A nanobody against a Bacillaceae FLZ-type domain-containing protein

The starting design was a nanobody (VHH) set against an FLZ-type domain-containing protein from Bacillaceae, touching it with all three CDR loops and part of the framework.

Target sequence: MFVNQKIQKTPIYLVDKEKKESNGHFVQPLLLIEMSGIAGLYNPVSKYIGVVCTTRKELEQRLLSKNLHIKAIPEEQYRFCNSCSEFMQEGYYFETDDSTYCSRDCVDKKVGWKKYLHLYNSGLAFWTTWYNA

Starting nanobody: QVQLVESGGGLVQAGGSLRLSCAASGRTSSIDVYGWFRQAPGKEREFVAVVNNRGGDTDYAHSVKGRFTISRDNAKNTVYLQMNSLKPEDTAVYYCAVIVLVRGSDFEQYWGQGTQVTVSS

Here is the predicted structure of the unmutated complex.
Amino acid sequence: MFVNQKIQKTPIYLVDKEKKESNGHFVQPLLLIEMSGIAGLYNPVSKYIGVVCTTRKELEQRLLSKNLHIKAIPEEQYRFCNSCSEFMQEGYYFETDDSTYCSRDCVDKKVGWKKYLHLYNSGLAFWTTWYNA
Amino acid sequence: QVQLVESGGGLVQAGGSLRLSCAASGRTSSIDVYGWFRQAPGKEREFVAVVNNRGGDTDYAHSVKGRFTISRDNAKNTVYLQMNSLKPEDTAVYYCAVIVLVRGSDFEQYWGQGTQVTVSS
């Protein structure tokens, strides 16, 4: 039995102030996870939660002591997969219902790959990116 | 589904020590964070200590820092809270909590039933 399932997820970049003016370098997106009395940074690639604290403020203070701060990712620059809920900044987009998927497997599970190909040939579904929006 | 059972609570005199245990069962391979919280009568539940699953990244409430230590036994799926130099204000019900990755980037939080710690002067 579990209590309290309200978990807030905020996609963020960590910004190193010593490198803040560097255009074009890759920055790994993280998810700021906040729930009852715990805040942490989740890396969706490594599946690891680091920097665990009681609150976002405490977490931000620990990051600041390491010359890092949080920059929220604009909502137009990411999606969550409609099949598996994975964070993504590029993927399959369907104009028909505005749905998005992170992989062919997720498309196949929810839509079907043959239907995707039909929609693709009609210009109604395609792979795209959101991180440059 | 993760179930948590706390143990090790009891009555102890001020200045004493106590070690709490929290045994996790169920889908424990998905646990990413373990935490201890406490609630004294008439007060809100407050954070005590937290540790992540992989590397011992820890944090403590200021009121317990230097006196309490959170640790894990990977083989037993158990988290511990070593409480030293106990004070009457540490009297509370102590709860274990975990954060579990369910799928994708979705998380759930589970709580134990609590164990009573009473520190007499």

With residues numbered sequentially along each chain, CDR1 lay on target Ile38 and Ile49, while CDR2 followed the strand from Tyr48 to Cys53. CDR3 met a hydrophobic surface including target Ile33, Met35 and Tyr42, and a polar group comprising Lys9, Ser85 and Glu86. All structures and binding effects here came from computation rather than measurement. Each variant was built on the template, meaning the best design up to that point.

Variant 1. The CDR3 swap p.Ser105Trp appeared detrimental to predicted binding. Serine had hydrogen-bonded to target Glu86 and, through its backbone, to Lys9. The tryptophan variant could not be placed reliably, leaving no new contacts to explain the loss, and the starting design remained the template.

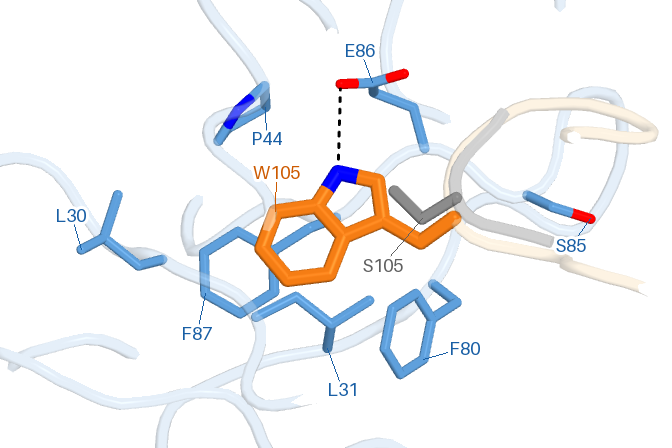
The p.Ser105Trp swap, with the old side chain gray, the new one orange, and target residues including Leu31, Pro44, Phe80 and Glu86 blue. These views use one predicted model apiece and draw its polar contacts as dashes; the discussion ignores those that don't recur across predictions.

Variant 2. Checked in silico, p.Ile99Phe in CDR3 looked like a downgrade. Isoleucine had rested against target Met35 and Ile38. Phenylalanine is also hydrophobic, so its larger, rigid ring may have been the difficulty, though no dependable structure emerged to show this. Ile99 stayed.

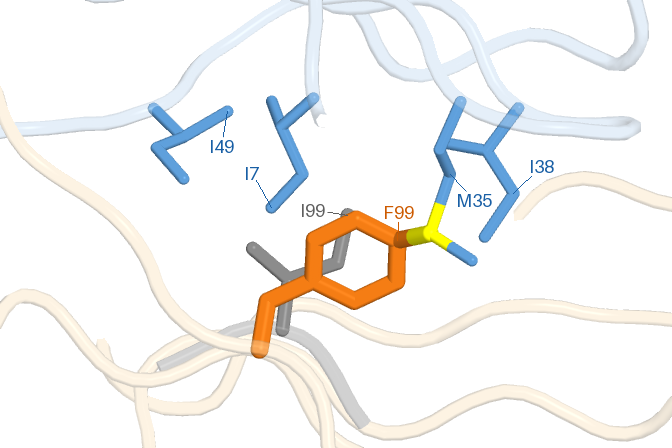
The p.Ile99Phe swap beside target Ile7, Met35, Ile38 and Ile49.

Variant 3. Placed in the template, p.Gly104Lys seemed unfavorable to modelled binding. The backbone of this CDR3 glycine had hydrogen-bonded to target Tyr42, and the arrangement with lysine was uncertain. The loop may have needed glycine's flexibility or lacked room for a long side chain. The swap was dropped.

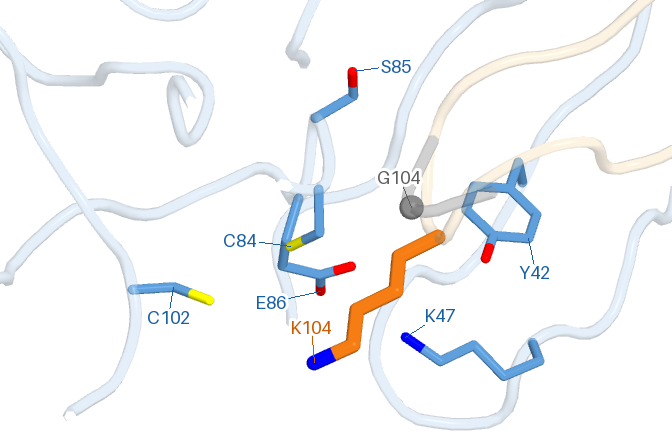
The p.Gly104Lys swap with target Tyr42, Lys47, Cys84, Ser85 and Glu86.

Variant 4. With p.Asn52Arg in CDR2, the interface was predicted to bind about as before. Arginine preserved asparagine's contacts with target Tyr48 and the Ile49 backbone and added a hydrogen bond to the Gly50 backbone. Binder Asp57 gained a hydrogen bond to target Tyr48 but lost its salt bridge to Arg62, while binder Phe37 and Arg54 lost packing against target Gly37 and Tyr48, respectively. Gains and losses plausibly cancelled, and Asn52 stayed.

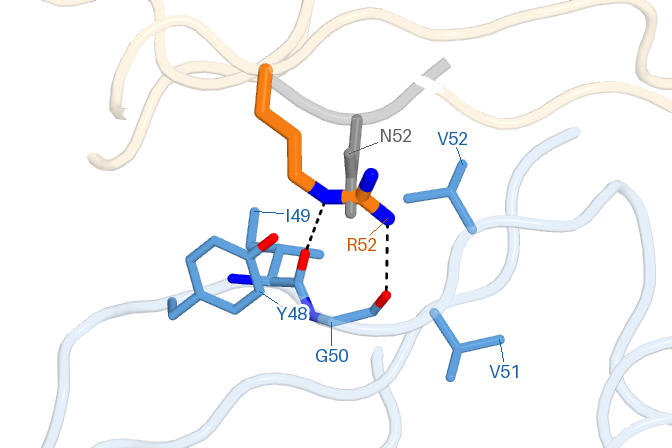
The p.Asn52Arg swap along the target strand from Tyr48 to Val52.

Variant 5. Together, p.Asp32Asn in CDR1 and p.Arg103Lys in CDR3 appeared beneficial to predicted binding. Asn32 still leaned on target Ile49 and now hydrogen-bonded to its backbone; an amide can donate a hydrogen bond where a carboxylate cannot. Arg103 had bonded to target Ser85 and the Cys84 backbone, whereas lysine bonded to the Ser83 backbone and lay against Cys84. Neither swap could be credited alone, and both entered the template.

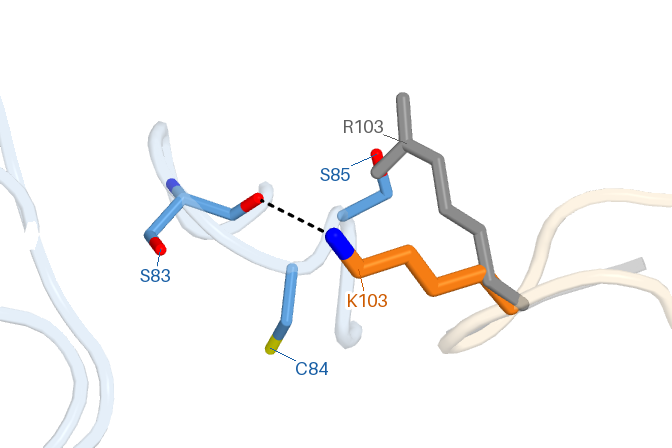
The p.Arg103Lys swap beside target Ser83, Cys84 and Ser85.

Variant 6. In silico, p.Asp59Ala in CDR2 looked like an upgrade. In the template, aspartate had touched target Cys53, hydrogen-bonded to the Thr54 backbone and formed a salt bridge with Arg62. Alanine kept only the Cys53 contact, so the contacts alone did not explain the gain. Perhaps a small, neutral group fitted more easily and avoided the cost of stripping water from a charge. Ala59 was carried forward.

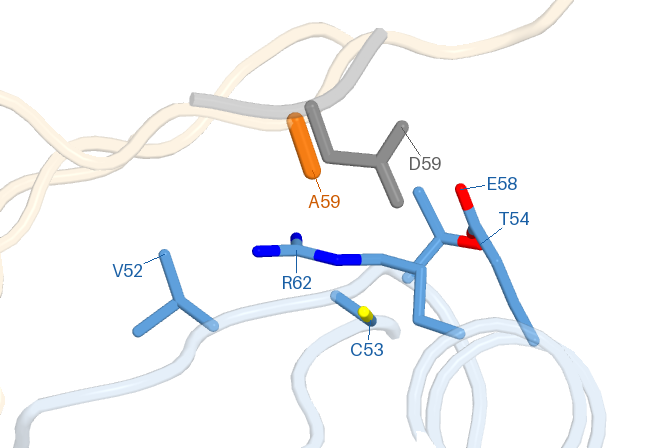
The p.Asp59Ala swap with target Val52, Cys53, Thr54, Glu58 and Arg62.

Variant 7. Introduced into the template's CDR3, p.Phe107Tyr seemed strongly unfavorable to modelled binding. Phenylalanine had nestled among target Ile7, Ile33, Tyr42 and Ile49, and the variant yielded no trustworthy placement. Tyrosine differs by just a hydroxyl, which suggested that this greasy site had neither room nor a partner for it. Phe107 was retained.

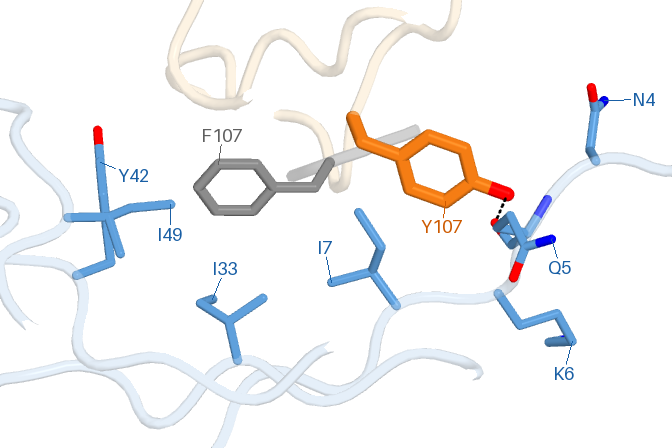
The p.Phe107Tyr swap among target residues including Ile7, Ile33, Tyr42 and Ile49.

Variant 8. For the CDR3 variant p.Asp106Asn, computed binding was essentially no different. Aspartate's salt bridge to target Lys9 and hydrogen bond to Ser85 gave way to a hydrogen bond with Lys9. Binder Phe107 also lost touch with target Ile7, and binder Lys103 came near the similarly charged target Lys109. The negative charge was apparently dispensable, but the template kept Asp106.

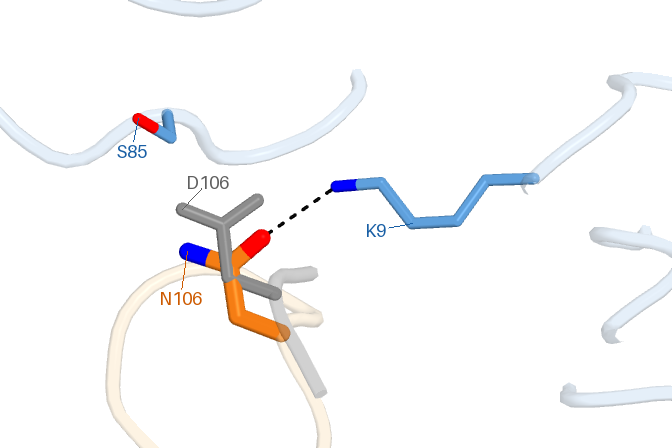
The p.Asp106Asn swap beside target Lys9 and Ser85.

Variant 9. The CDR2 swap p.Thr58Ile appeared inconsequential for predicted binding. Threonine had only grazed target Val52 and Arg62, and isoleucine grazed Val52 alone, probably too far out for its hydrophobicity to help. Binder Asn52 and Asp57 picked up packing against target Tyr48 and Gly50, respectively, while binder Gln109 left target Met35. The swap was not adopted.

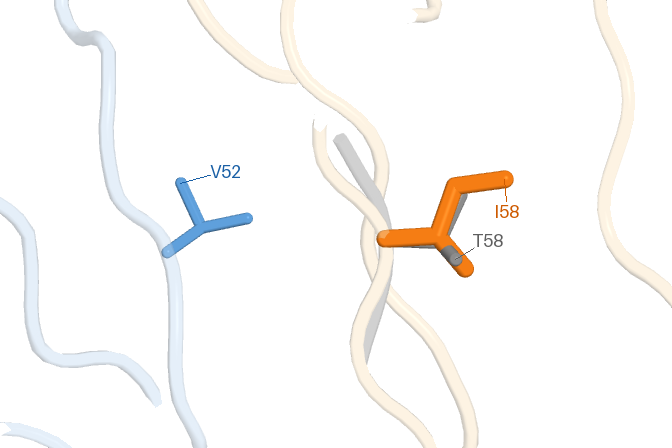
The p.Thr58Ile swap near target Val52.

Variant 10. When modelled, p.Leu101Glu in CDR3 looked like a step down in binding. Leucine had lain against target Tyr42 and Lys47. Glutamate hydrogen-bonded to Tyr42 but brought its negative charge close to target Glu86. Repulsion and lost nonpolar contact likely outweighed the new bond, and Leu101 stayed.

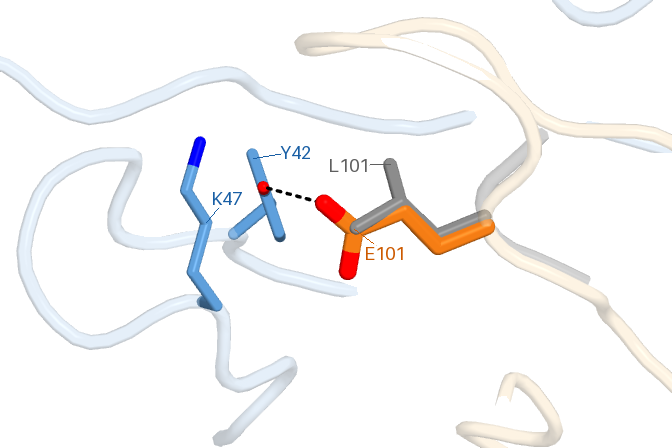
The p.Leu101Glu swap beside target Tyr42 and Lys47.

Variant 11. Tried again in the current template, p.Ser105Trp seemed favorable to predicted binding. Tryptophan kept serine's hydrogen bonds to target Lys9, Ser85 and Glu86, lost one to the Phe87 backbone, and settled among Pro29, Leu30, Leu31, Tyr42, Pro44, Phe80, Glu86 and Phe87. Filling this largely hydrophobic pocket probably drove the gain. Binder Phe107 traded target Ile7 for Leu31, binder Gln109 bonded to the target Gln5 backbone, and binder Asp106 lost its bond to target Ser85. The same swap had fared worse before Asn32, Ala59 and Lys103 were present, so its value apparently depended on one or more of them. Trp105 joined the template.

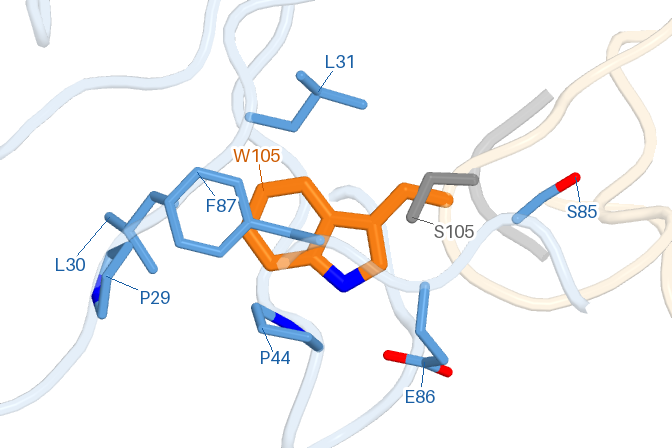
The p.Ser105Trp swap with target Pro29, Leu30, Leu31, Pro44, Ser85, Glu86 and Phe87.

Variant 12. With p.Phe107Gln, the interface was predicted to bind far worse. The ring had been seated against target Leu31, Ile33, Tyr42 and Ile49, and no reliable complex was obtained with glutamine. Taken with the tyrosine result, this pointed to a site intolerant of polar groups. The template was unchanged.

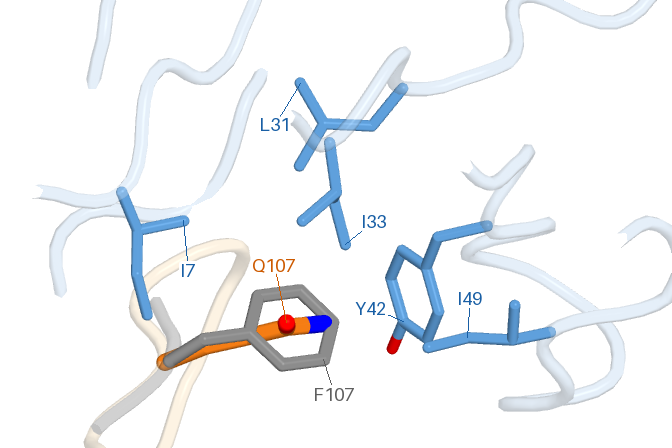
The p.Phe107Gln swap among target Ile7, Leu31, Ile33, Tyr42 and Ile49.

Variant 13. The swap p.Thr58Ser appeared beneficial to computed binding. Serine, like threonine, merely brushed target Val52, and the only other change was that binder Phe107 lost contact with target Ile49. The contacts did not explain why removing a methyl group helped. Ser58 was carried forward.

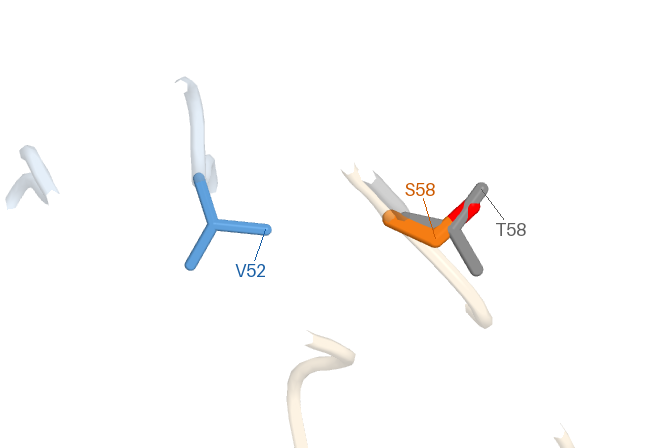
The p.Thr58Ser swap near target Val52.

Variant 14. Checked in silico, p.Ala59Ile looked like a downgrade. Isoleucine extended alanine's contact with target Cys53 to Val52 and Thr54, and binder Phe107 regained target Ile49. However, binder Asn52 lost its hydrogen bond to the target Gly50 backbone, and binder Asp57 lost both its backbone bond and its packing at target Val52. The branched side chain may have levered CDR2 off the strand. Ala59 stayed.

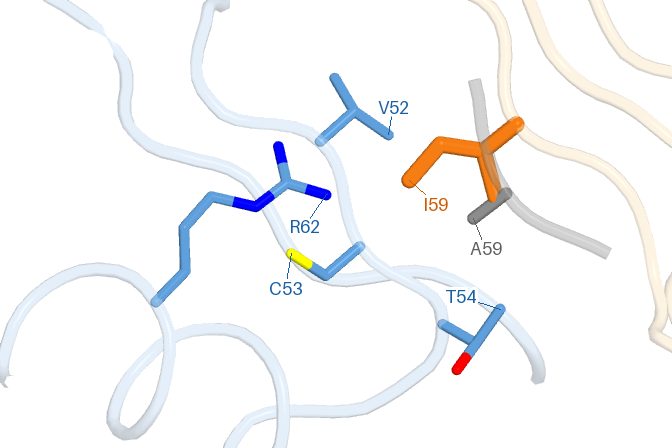
The p.Ala59Ile swap with target Val52, Cys53, Thr54 and Arg62.

Variant 15. Placed together in the template, p.Lys103Gly and p.Trp105Ser seemed unfavorable to modelled binding. Glycine gave up the bond to the target Ser83 backbone and scarcely reached Cys84. Serine made backbone-mediated bonds with target Lys9, Ser85 and Phe87, but its packing was limited to Phe80 and Glu86. Binder Phe107 and Gln109 lost target Leu31 and Gln5, respectively, and new contacts with target Tyr42, Lys47 and Ser85 did not compensate. Emptying the pocket was a plausible cause, though the swaps were not separated in this template. Neither was kept.

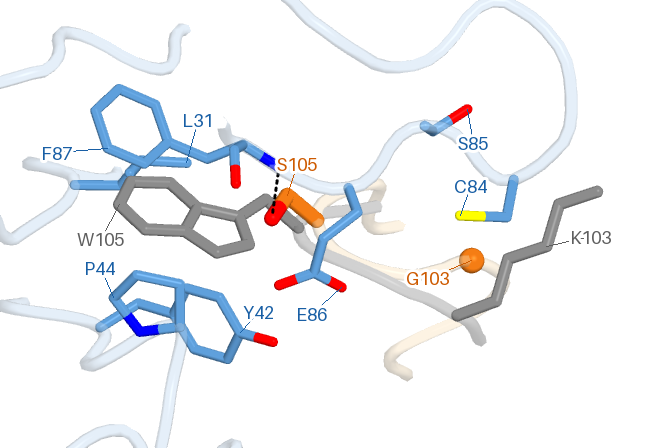
The p.Lys103Gly and p.Trp105Ser swaps with target Leu31, Tyr42, Pro44 and Cys84 through Phe87.

The best design overall was variant 13, which carried p.Asp32Asn, p.Thr58Ser, p.Asp59Ala, p.Arg103Lys and p.Ser105Trp. It was predicted to bind far better than the starting design, and its interface was modelled with confidence.

Final nanobody: QVQLVESGGGLVQAGGSLRLSCAASGRTSSINVYGWFRQAPGKEREFVAVVNNRGGDSAYAHSVKGRFTISRDNAKNTVYLQMNSLKPEDTAVYYCAVIVLVKGWDFEQYWGQGTQVTVSS

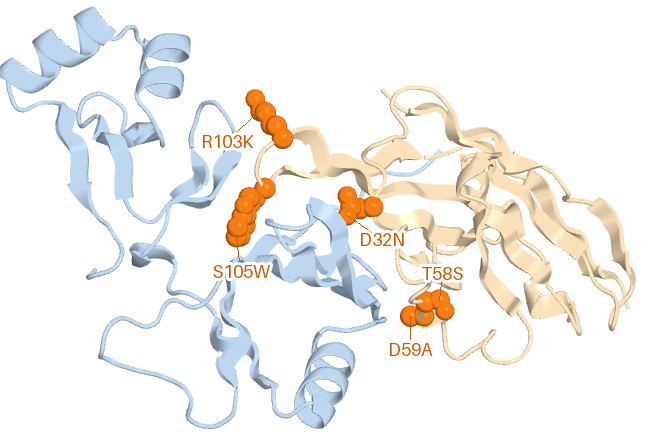
The whole final complex, with the target pale blue, the binder pale orange and the side chains that differ from the start as orange spheres.

Against this target, the predictions favored a CDR3 anchored by hydrophobic side chains. Binder Trp105 filled the pocket around target Leu31, Pro44 and Phe80, although it helped only in a template already carrying Asn32, Ala59 and Lys103. Binder Phe107, against target Leu31, Ile33 and Tyr42, was the costliest residue to replace among those tried. Aliphatic Ile99 and Leu101 covered target Met35 and Tyr42, with glycine preferred at binder position 104, while either aspartate or asparagine at 106 served to engage target Lys9.

Along the target strand from Tyr48 to Cys53, the predictions favored polar side chains that bonded to its backbone, namely binder Asn32, Asn52 and Asp57, supported by small residues at 58 and 59. Framework contacts around target Phe2 and Ile38 completed the modelled interface but went untested. The binder changes to avoid were polar groups at 107, a negative charge at 101, and added bulk at 59, 99 or 104.